# Designing a nanobody against an anti-sigma regulatory factor

The starting design is a nanobody modelled against a helix and neighboring strand of an anti-sigma regulatory factor (Ser/Thr protein kinase) from Actinomadura viridis. Every structure and binding effect described here comes from computation, with nothing measured.

Target sequence: MKQRVAGAGGVDVRAVRSMVRDLLAKESPEVDTADADVITAEIATNARRYSASGRCGGGVWVVVLRAAGRTRVEIQDDGDAVTVPMISDEADESGRGLLIVDSLAAAWGYRVGQDGDRKVTVWFEMSGAAAG

Starting nanobody: QVQLQESGGGLVQAGGSLRLSCAASGITISNKTMAWYRQTPGKQRERIAIIFRTGTTLYVDSVKGRFTISRDDAKNTMYLQMNSLIPEDTAVYYCNLIEFIGGRVTHFWGRGTQVTVSS

Folding the sequences together gives this model.
Amino acid sequence: MKQRVAGAGGVDVRAVRSMVRDLLAKESPEVDTADADVITAEIATNARRYSASGRCGGGVWVVVLRAAGRTRVEIQDDGDAVTVPMISDEADESGRGLLIVDSLAAAWGYRVGQDGDRKVTVWFEMSGAAAG
Amino acid sequence: QVQLQESGGGLVQAGGSLRLSCAASGITISNKTMAWYRQTPGKQRERIAIIFRTGTTLYVDSVKGRFTISRDDAKNTMYLQMNSLIPEDTAVYYCNLIEFIGGRVTHFWGRGTQVTVSS
Repeated sequence: MKQRVAGAGGVDVRAVRSMVRDLLAKESPEVDTADADVITAEIATNARRYSASGRCGGGVWVVVLRAAGRTRVEIQDDGDAVTVPMISDEADESGRGLLIVDSLAAAWGYRVGQDGDRKVTVWFEMSGAAAG
Repeated sequence: QVQLQESGGGLVQAGGSLRLSCAASGITISNKTMAWYRQTPGKQRERIAIIFRTGTTLYVDSVKGRFTISRDDAKNTMYLQMNSLIPEDTAVYYCNLIEFIGGRVTHFWGRGTQVTVSS
């Protein structure tokens, strides 16, 4: 199920976190949401800072998927992303955010849309509780 | 104690390929994030490729599709395969290892290896 979170001043990171928490409670109630919440905050902050998601009316799309004992969260920005800040600056607080994502997720990655808008989807997976 | 040693640089004609290696000693690269940087004279050092401890890789647009970062944890070595080289790729290339423990970031650097791409 794909859900939109948008705001007049650009996407609200707290709203994205609430949406992910609600979707996880519905789709994967066994998952401890604390780590997912931190990961979501880092991804949504990057989307707001570095893409059209941060512009007036901008937002993200959120999907939660479940397969094979893993829960995946996907967050798609509104495109026109500047990719350099996501990789280039270890001294910047935003560079540290991806180290945090990497430390908490079981797996994560990204994909770029093939149309001309260059929307970026960042995804992460959490292991199921107790089942390992 | 910790040392990162780059190798594989040199002179190559445009369109050619090079493979850079970064051998680590005094620290294991498993569970570490590693990156390649490059620097041209008069400019700031830029990170062009990163491989996270989970295996996720990111590249700047200027090298995406041409360069591939990889690692061999058993050999304690990181690599950069550079294909379709252009004169703009001429730079000193640096190996970087990032230790991220308890929210603390620690960087280790190699001394660099020169890559020169002639037209």

Numbering runs sequentially along each chain, without an antibody scheme, and mutations always belong to the nanobody.

In CDR2, F52 lies against target L98, L99, D102 and W108. Nanobody R53 forms a salt bridge with D102, while T54 and T56 hydrogen-bond to W108. Nanobody T33, I98 and F100 gather around target L99, and the backbone of G103 bonds to target R96. Each candidate is compared with the working design, the best so far.

## CDR3 and the target helix

What does R53->H/F100->W/G103->E do? Predicted affinity decreases, and the starting design stays. The nanobody adopts a different pose: H53 leaves target D102 for M86 and S88, W100 moves from the helix to target W108 and Y110, and E103 meets target Y110 and R111. These new contacts apparently fail to make up for the lost ones.

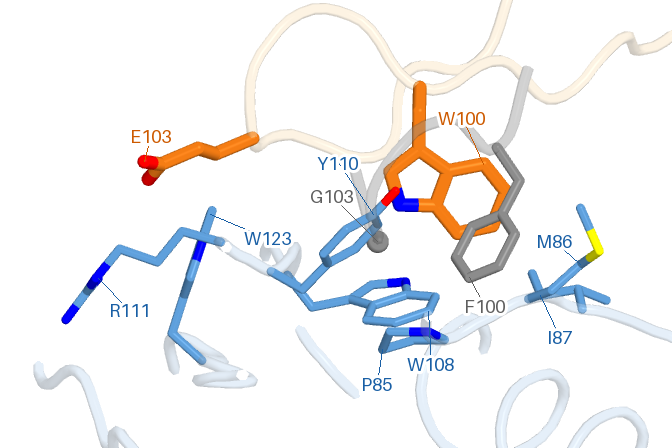
F100->W/G103->E near target W108, Y110 and R111, with the old binder laid onto the new pose, old side chains gray, new ones orange and target residues blue. The close-ups each come from a single predicted structure, whose polar contacts are dashed; only those that persist from model to model count as bonds in the text.

How does F100->M/G103->L fare? It is strongly disfavored by the calculation, with no reliable placement on the target. F100 normally covers target L99, I100 and S103, and flexible methionine may replace its flat ring poorly. Leucine could also restrict the backbone that bonds to target R96.

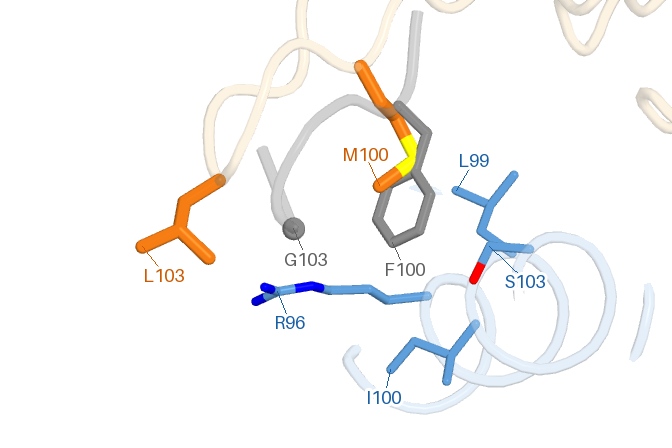
F100->M/G103->L overlaid on the earlier pose near target R96, L99, I100 and S103.

What follows from I98->R/F100->V? The pair is predicted to weaken binding greatly, and the pose becomes uncertain. Both original residues touch target L99, so introducing a charge while shrinking its neighbor plausibly spoils a hydrophobic patch.

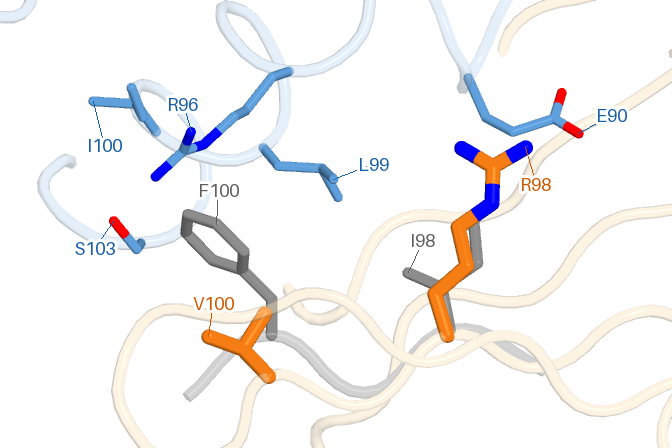
I98->R/F100->V overlaid on the earlier pose near target R96, L99 and I100.

And T33->L/G103->W? This candidate is far inferior by the score and has no dependable pose. Both side chains grow, one beside target L99 and the other near target R96, so crowding is a possible cause.

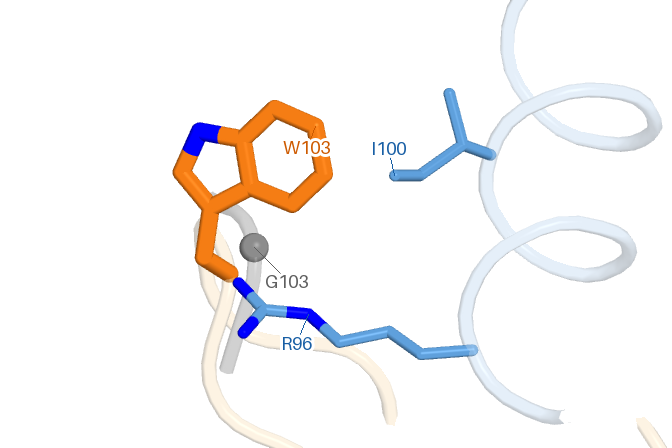
G103->W overlaid on the earlier pose beside target R96 and I100.

## CDR2 and neighboring CDR1

What is the effect of F52->Y/T54->V/L58->I? Predicted affinity increases, and this becomes the working design. Y52 keeps the old ring's partners, target L98, L99, D102 and W108. V54 gives up threonine's hydroxyl but bonds to D102 through its backbone, while I58 only grazes target I87 and Y110, where leucine packed.

Elsewhere, nanobody R53 gains a backbone bond to D102, and V105 meets target R96. The loop may sit better, though no single mutation can take the credit.

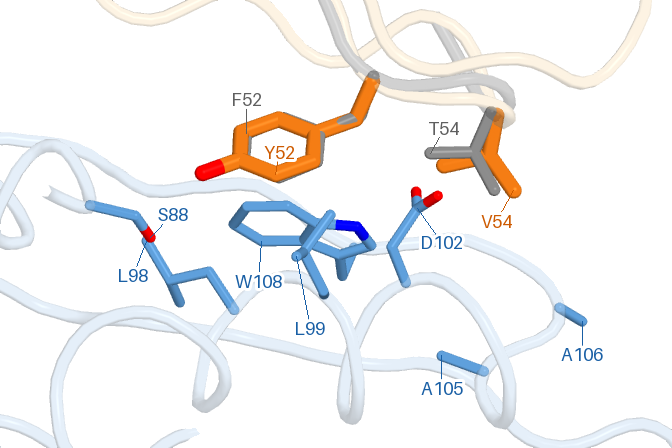
F52->Y/T54->V beside target L98, L99, D102 and W108.

How does T33->V/Y59->W compare? It is favored by the calculation, and both mutations carry forward. V33 still touches target L99, now with a methyl replacing a hydroxyl, which should suit a leucine partner. Position 59 makes only glancing contact before and after.

Nanobody R53 gains a bond to the backbone of target A105 but loses its D102 salt bridge, suggesting that this charge pair is dispensable. Nanobody R47 also loses its bond to target I87, and V54 its packing on D102.

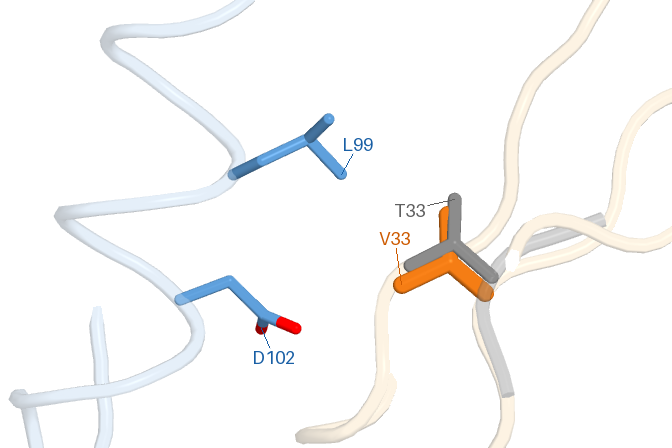
T33->V beside target L99 and D102.

What about V33->I/Y52->F/G103->P? The combination is expected to reduce affinity sharply, leaving no trustworthy pose. Isoleucine adds bulk beside target L99, and proline constrains the backbone facing target R96. Phenylalanine already served at 52 in the starting design, so the other mutations are reasonable suspects.

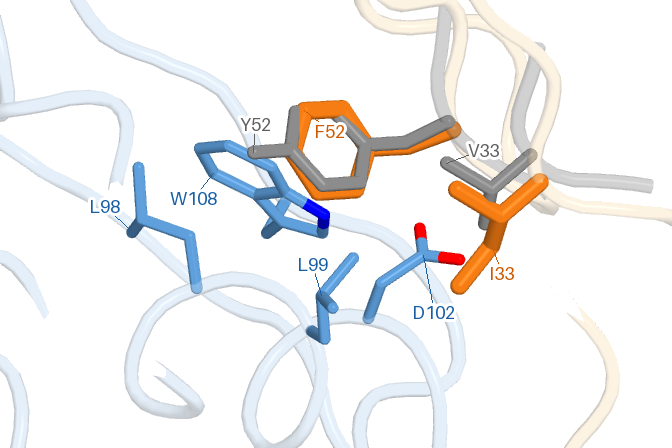
V33->I/Y52->F near target L98, L99, D102 and W108.

## The aromatic positions and their surroundings

What happens with Y52->S/F100->L? Predicted affinity falls steeply, and the model cannot settle on a pose. Both aromatic rings disappear. Serine is probably too small to span target L98 and W108, while leucine offers the helix a different shape.

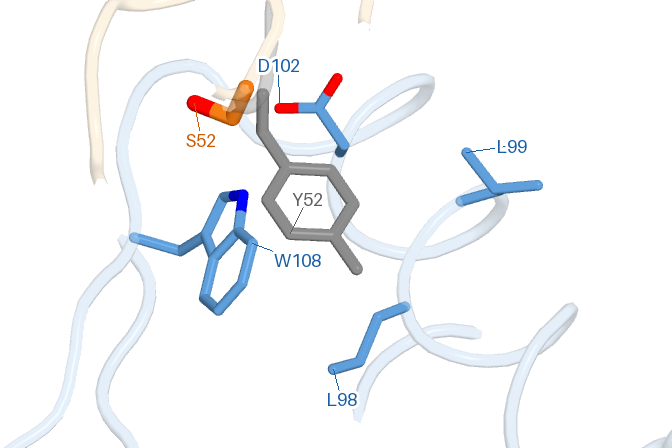
Y52->S overlaid on the earlier pose near target L98, L99, D102 and W108.

Where does Y52->F/R53->K/F100->G land? It is far inferior by the score, without a credible pose. Glycine removes the side chain covering target L99, I100 and S103. Lysine keeps the charge but may not reproduce arginine's bonds to the backbone of target D102 and A105.

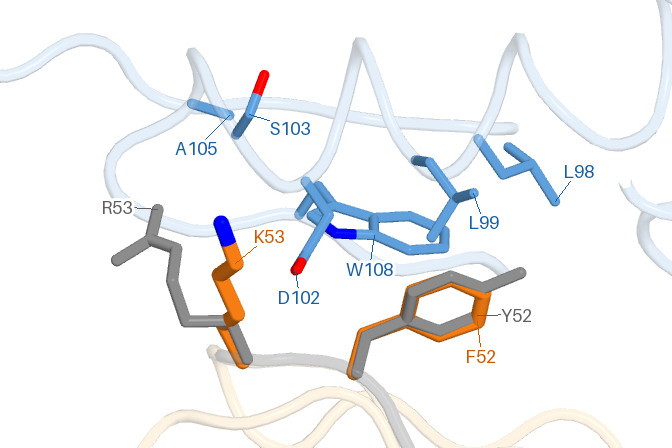
Y52->F/R53->K overlaid on the earlier pose near target D102, A105 and W108.

What comes of I50->T/V54->W/I98->V? The calculation heavily disfavors it and finds no convincing placement. By now nanobody I50 only brushes target E90, so the likelier problems are tryptophan crowding target D102 and W108, or the shorter V98 covering less of target L99.

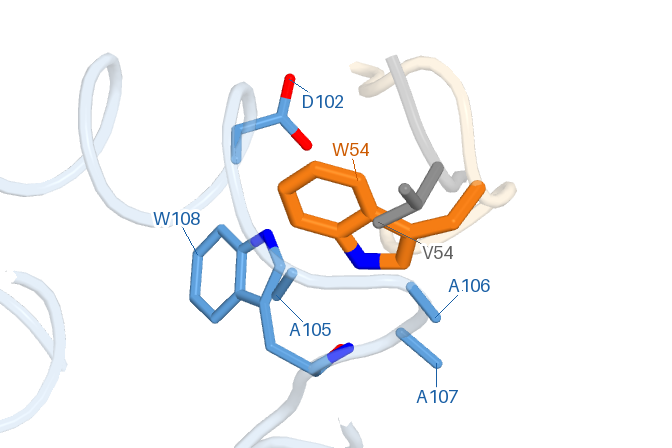
V54->W overlaid on the earlier pose near target D102, A107 and W108.

How does Y52->N/V105->T perform? It is predicted to weaken binding substantially, and the pose is unresolved. Both original residues pack against target L99. Their polar replacements would probably shed water there without gaining compensating hydrogen bonds.

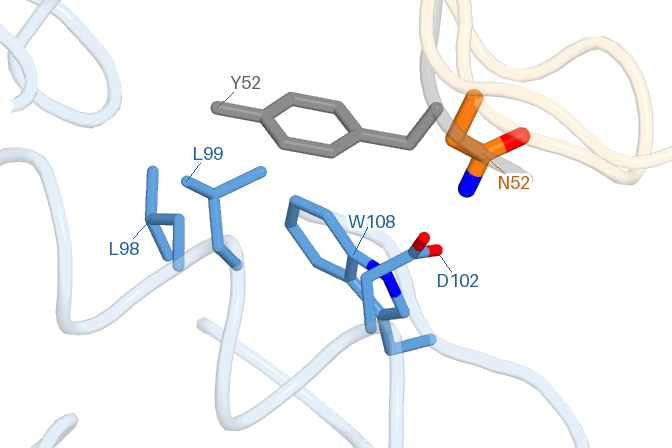
Y52->N overlaid on the earlier pose near target L98, L99, D102 and W108.

And Y52->V/F100->R? Predicted affinity drops markedly, with no reliable pose. Valine is hydrophobic but lacks tyrosine's reach. Arginine brings charge to target L99 and I100 and might also repel target R96.

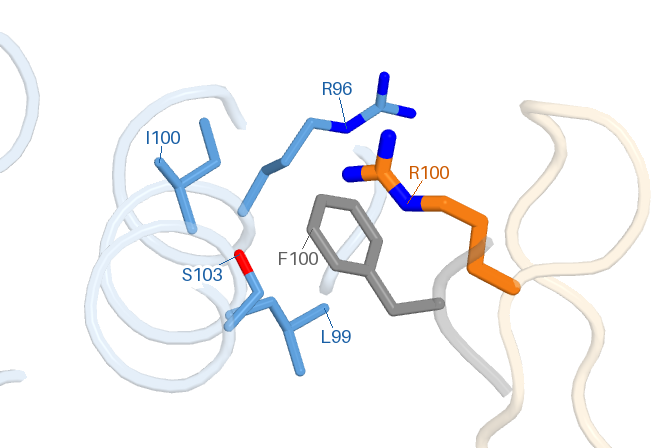
F100->R overlaid on the earlier pose near target R96, L99, I100 and S103.

## CDR2 along the target strand

What does V54->T/T57->I bring? It is expected to reduce affinity greatly, and its placement is uncertain. Threonine returns a hydroxyl to where valine packs against target W108, while nanobody T57 scarcely reaches target Y110. Since the starting design accommodated T54, the contacts do not explain so large a loss.

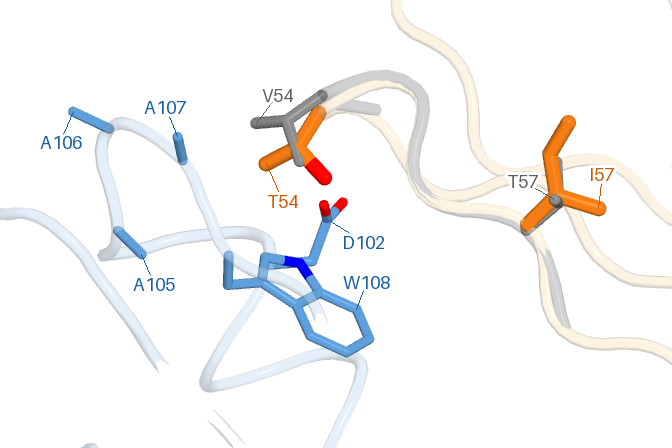
V54->T/T57->I overlaid on the earlier pose near target D102, A107 and W108.

What is the outcome for V54->Y/T56->Y? The pair is strongly disfavored by the calculation and yields no dependable pose. Two large rings may not fit against the strand, and tyrosine is unlikely to preserve T56's short hydrogen bond to the backbone of target W108.

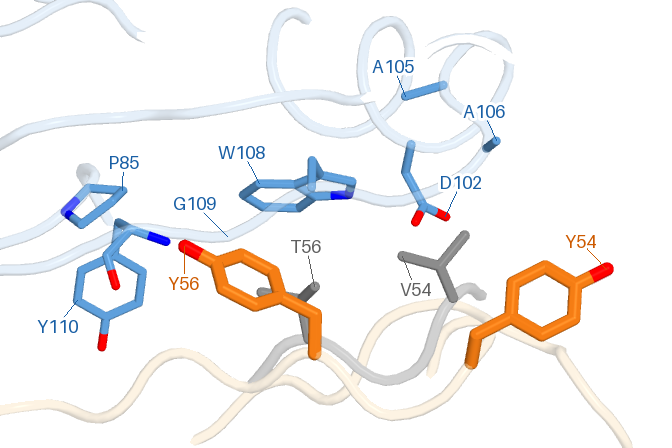
V54->Y/T56->Y overlaid on the earlier pose near target D102, W108 and Y110.

How does V33->T/V54->T turn out? It is much inferior by the score, lacking a convincing pose. Threonine nearly matches valine in shape, so polarity beside target L99 and W108 may be responsible. Both threonines occur in the starting design, however, so their cost probably depends on the other mutations now present.

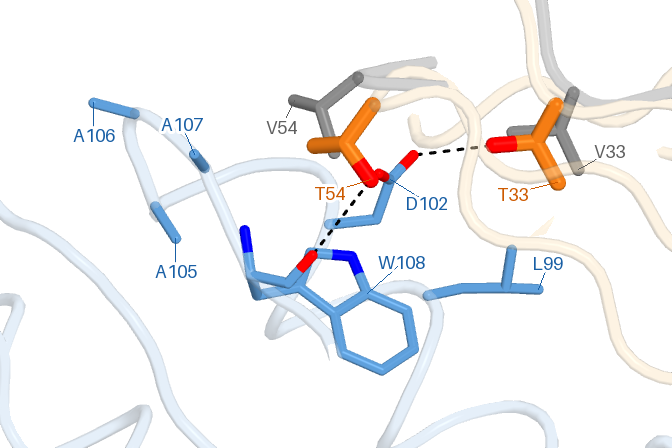
V33->T/V54->T near target L99, D102 and W108.

What about I58->W/F100->V/V105->Y? Predicted affinity decreases greatly, and no clear pose emerges. Nanobody I58 now packs against target P85 and I87, where tryptophan could be too bulky. Around target L99, enlarging position 105 evidently does not rescue a design that also loses the F100 ring.

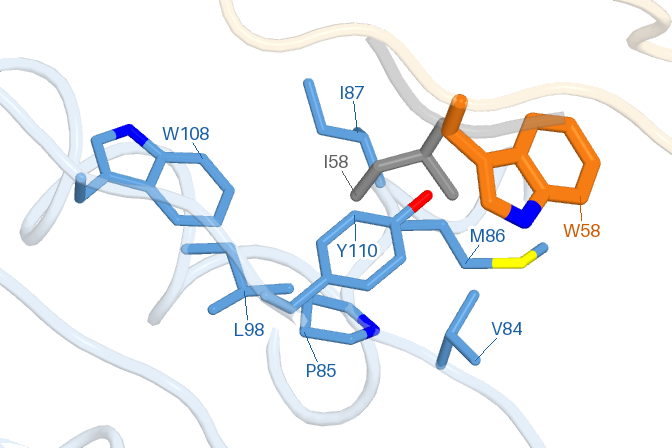
I58->W near target P85, I87 and Y110.

## The edges of CDR1 and CDR3

What does T28->S/I101->V do? It is expected to enhance affinity and becomes the working design. Neither position touches the target steadily, before or after. Elsewhere, nanobody R47 gains packing against target D89, V54 reaches target A107, and H107 hydrogen-bonds to target E90. The smaller side chains may let the loops settle differently, but direct contacts do not explain the gain.

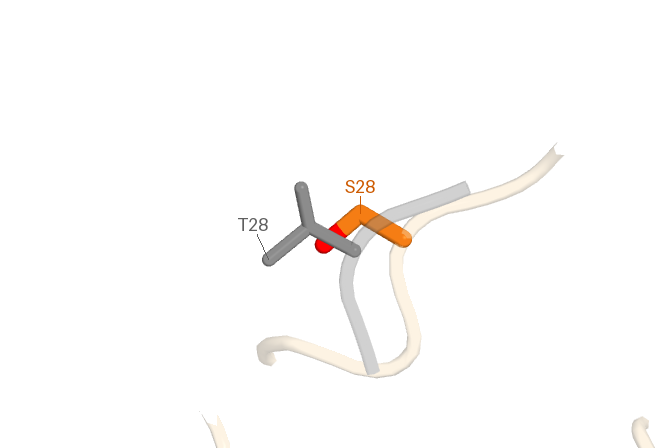
T28->S, with no target residue close enough to be drawn.

## The interface as a whole

The best design carries T28->S/T33->V/F52->Y/T54->V/L58->I/Y59->W/I101->V. It is far superior to the start by the score, and its interface is predicted with confidence.

Final nanobody: QVQLQESGGGLVQAGGSLRLSCAASGISISNKVMAWYRQTPGKQRERIAIIYRVGTTIWVDSVKGRFTISRDDAKNTMYLQMNSLIPEDTAVYYCNLIEFVGGRVTHFWGRGTQVTVSS

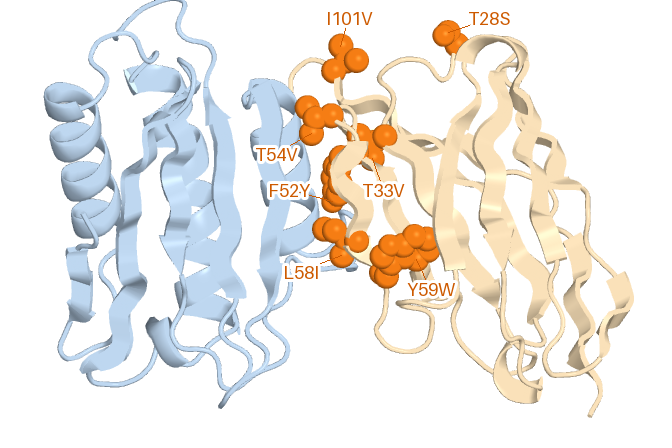
The final complex, with the target pale blue, the nanobody pale orange and side chains that differ from the start as orange spheres.

The predictions favor hydrophobic cover for target L99, supplied by nanobody V33, I98, F100 and V105. They also favor an aromatic ring at 52, spanning target L98, D102 and W108. Along the strand, compact V54 and T56 meet target W108, while I58 packs against target M86, I87 and Y110.

Polar contacts surround this core. Nanobody R53 bonds to the backbone of target D102 and A105, the G103 backbone bonds to target R96, and nanobody R47 and H107 engage target E90.

Every candidate that replaces F100 or G103, or removes the ring at 52, is disfavored, although all carry several mutations and individual blame remains uncertain. The calculations favor keeping those features and making conservative changes around them, while avoiding added charge or polarity beside target L99 and bulky rings at nanobody positions 54, 56 and 58.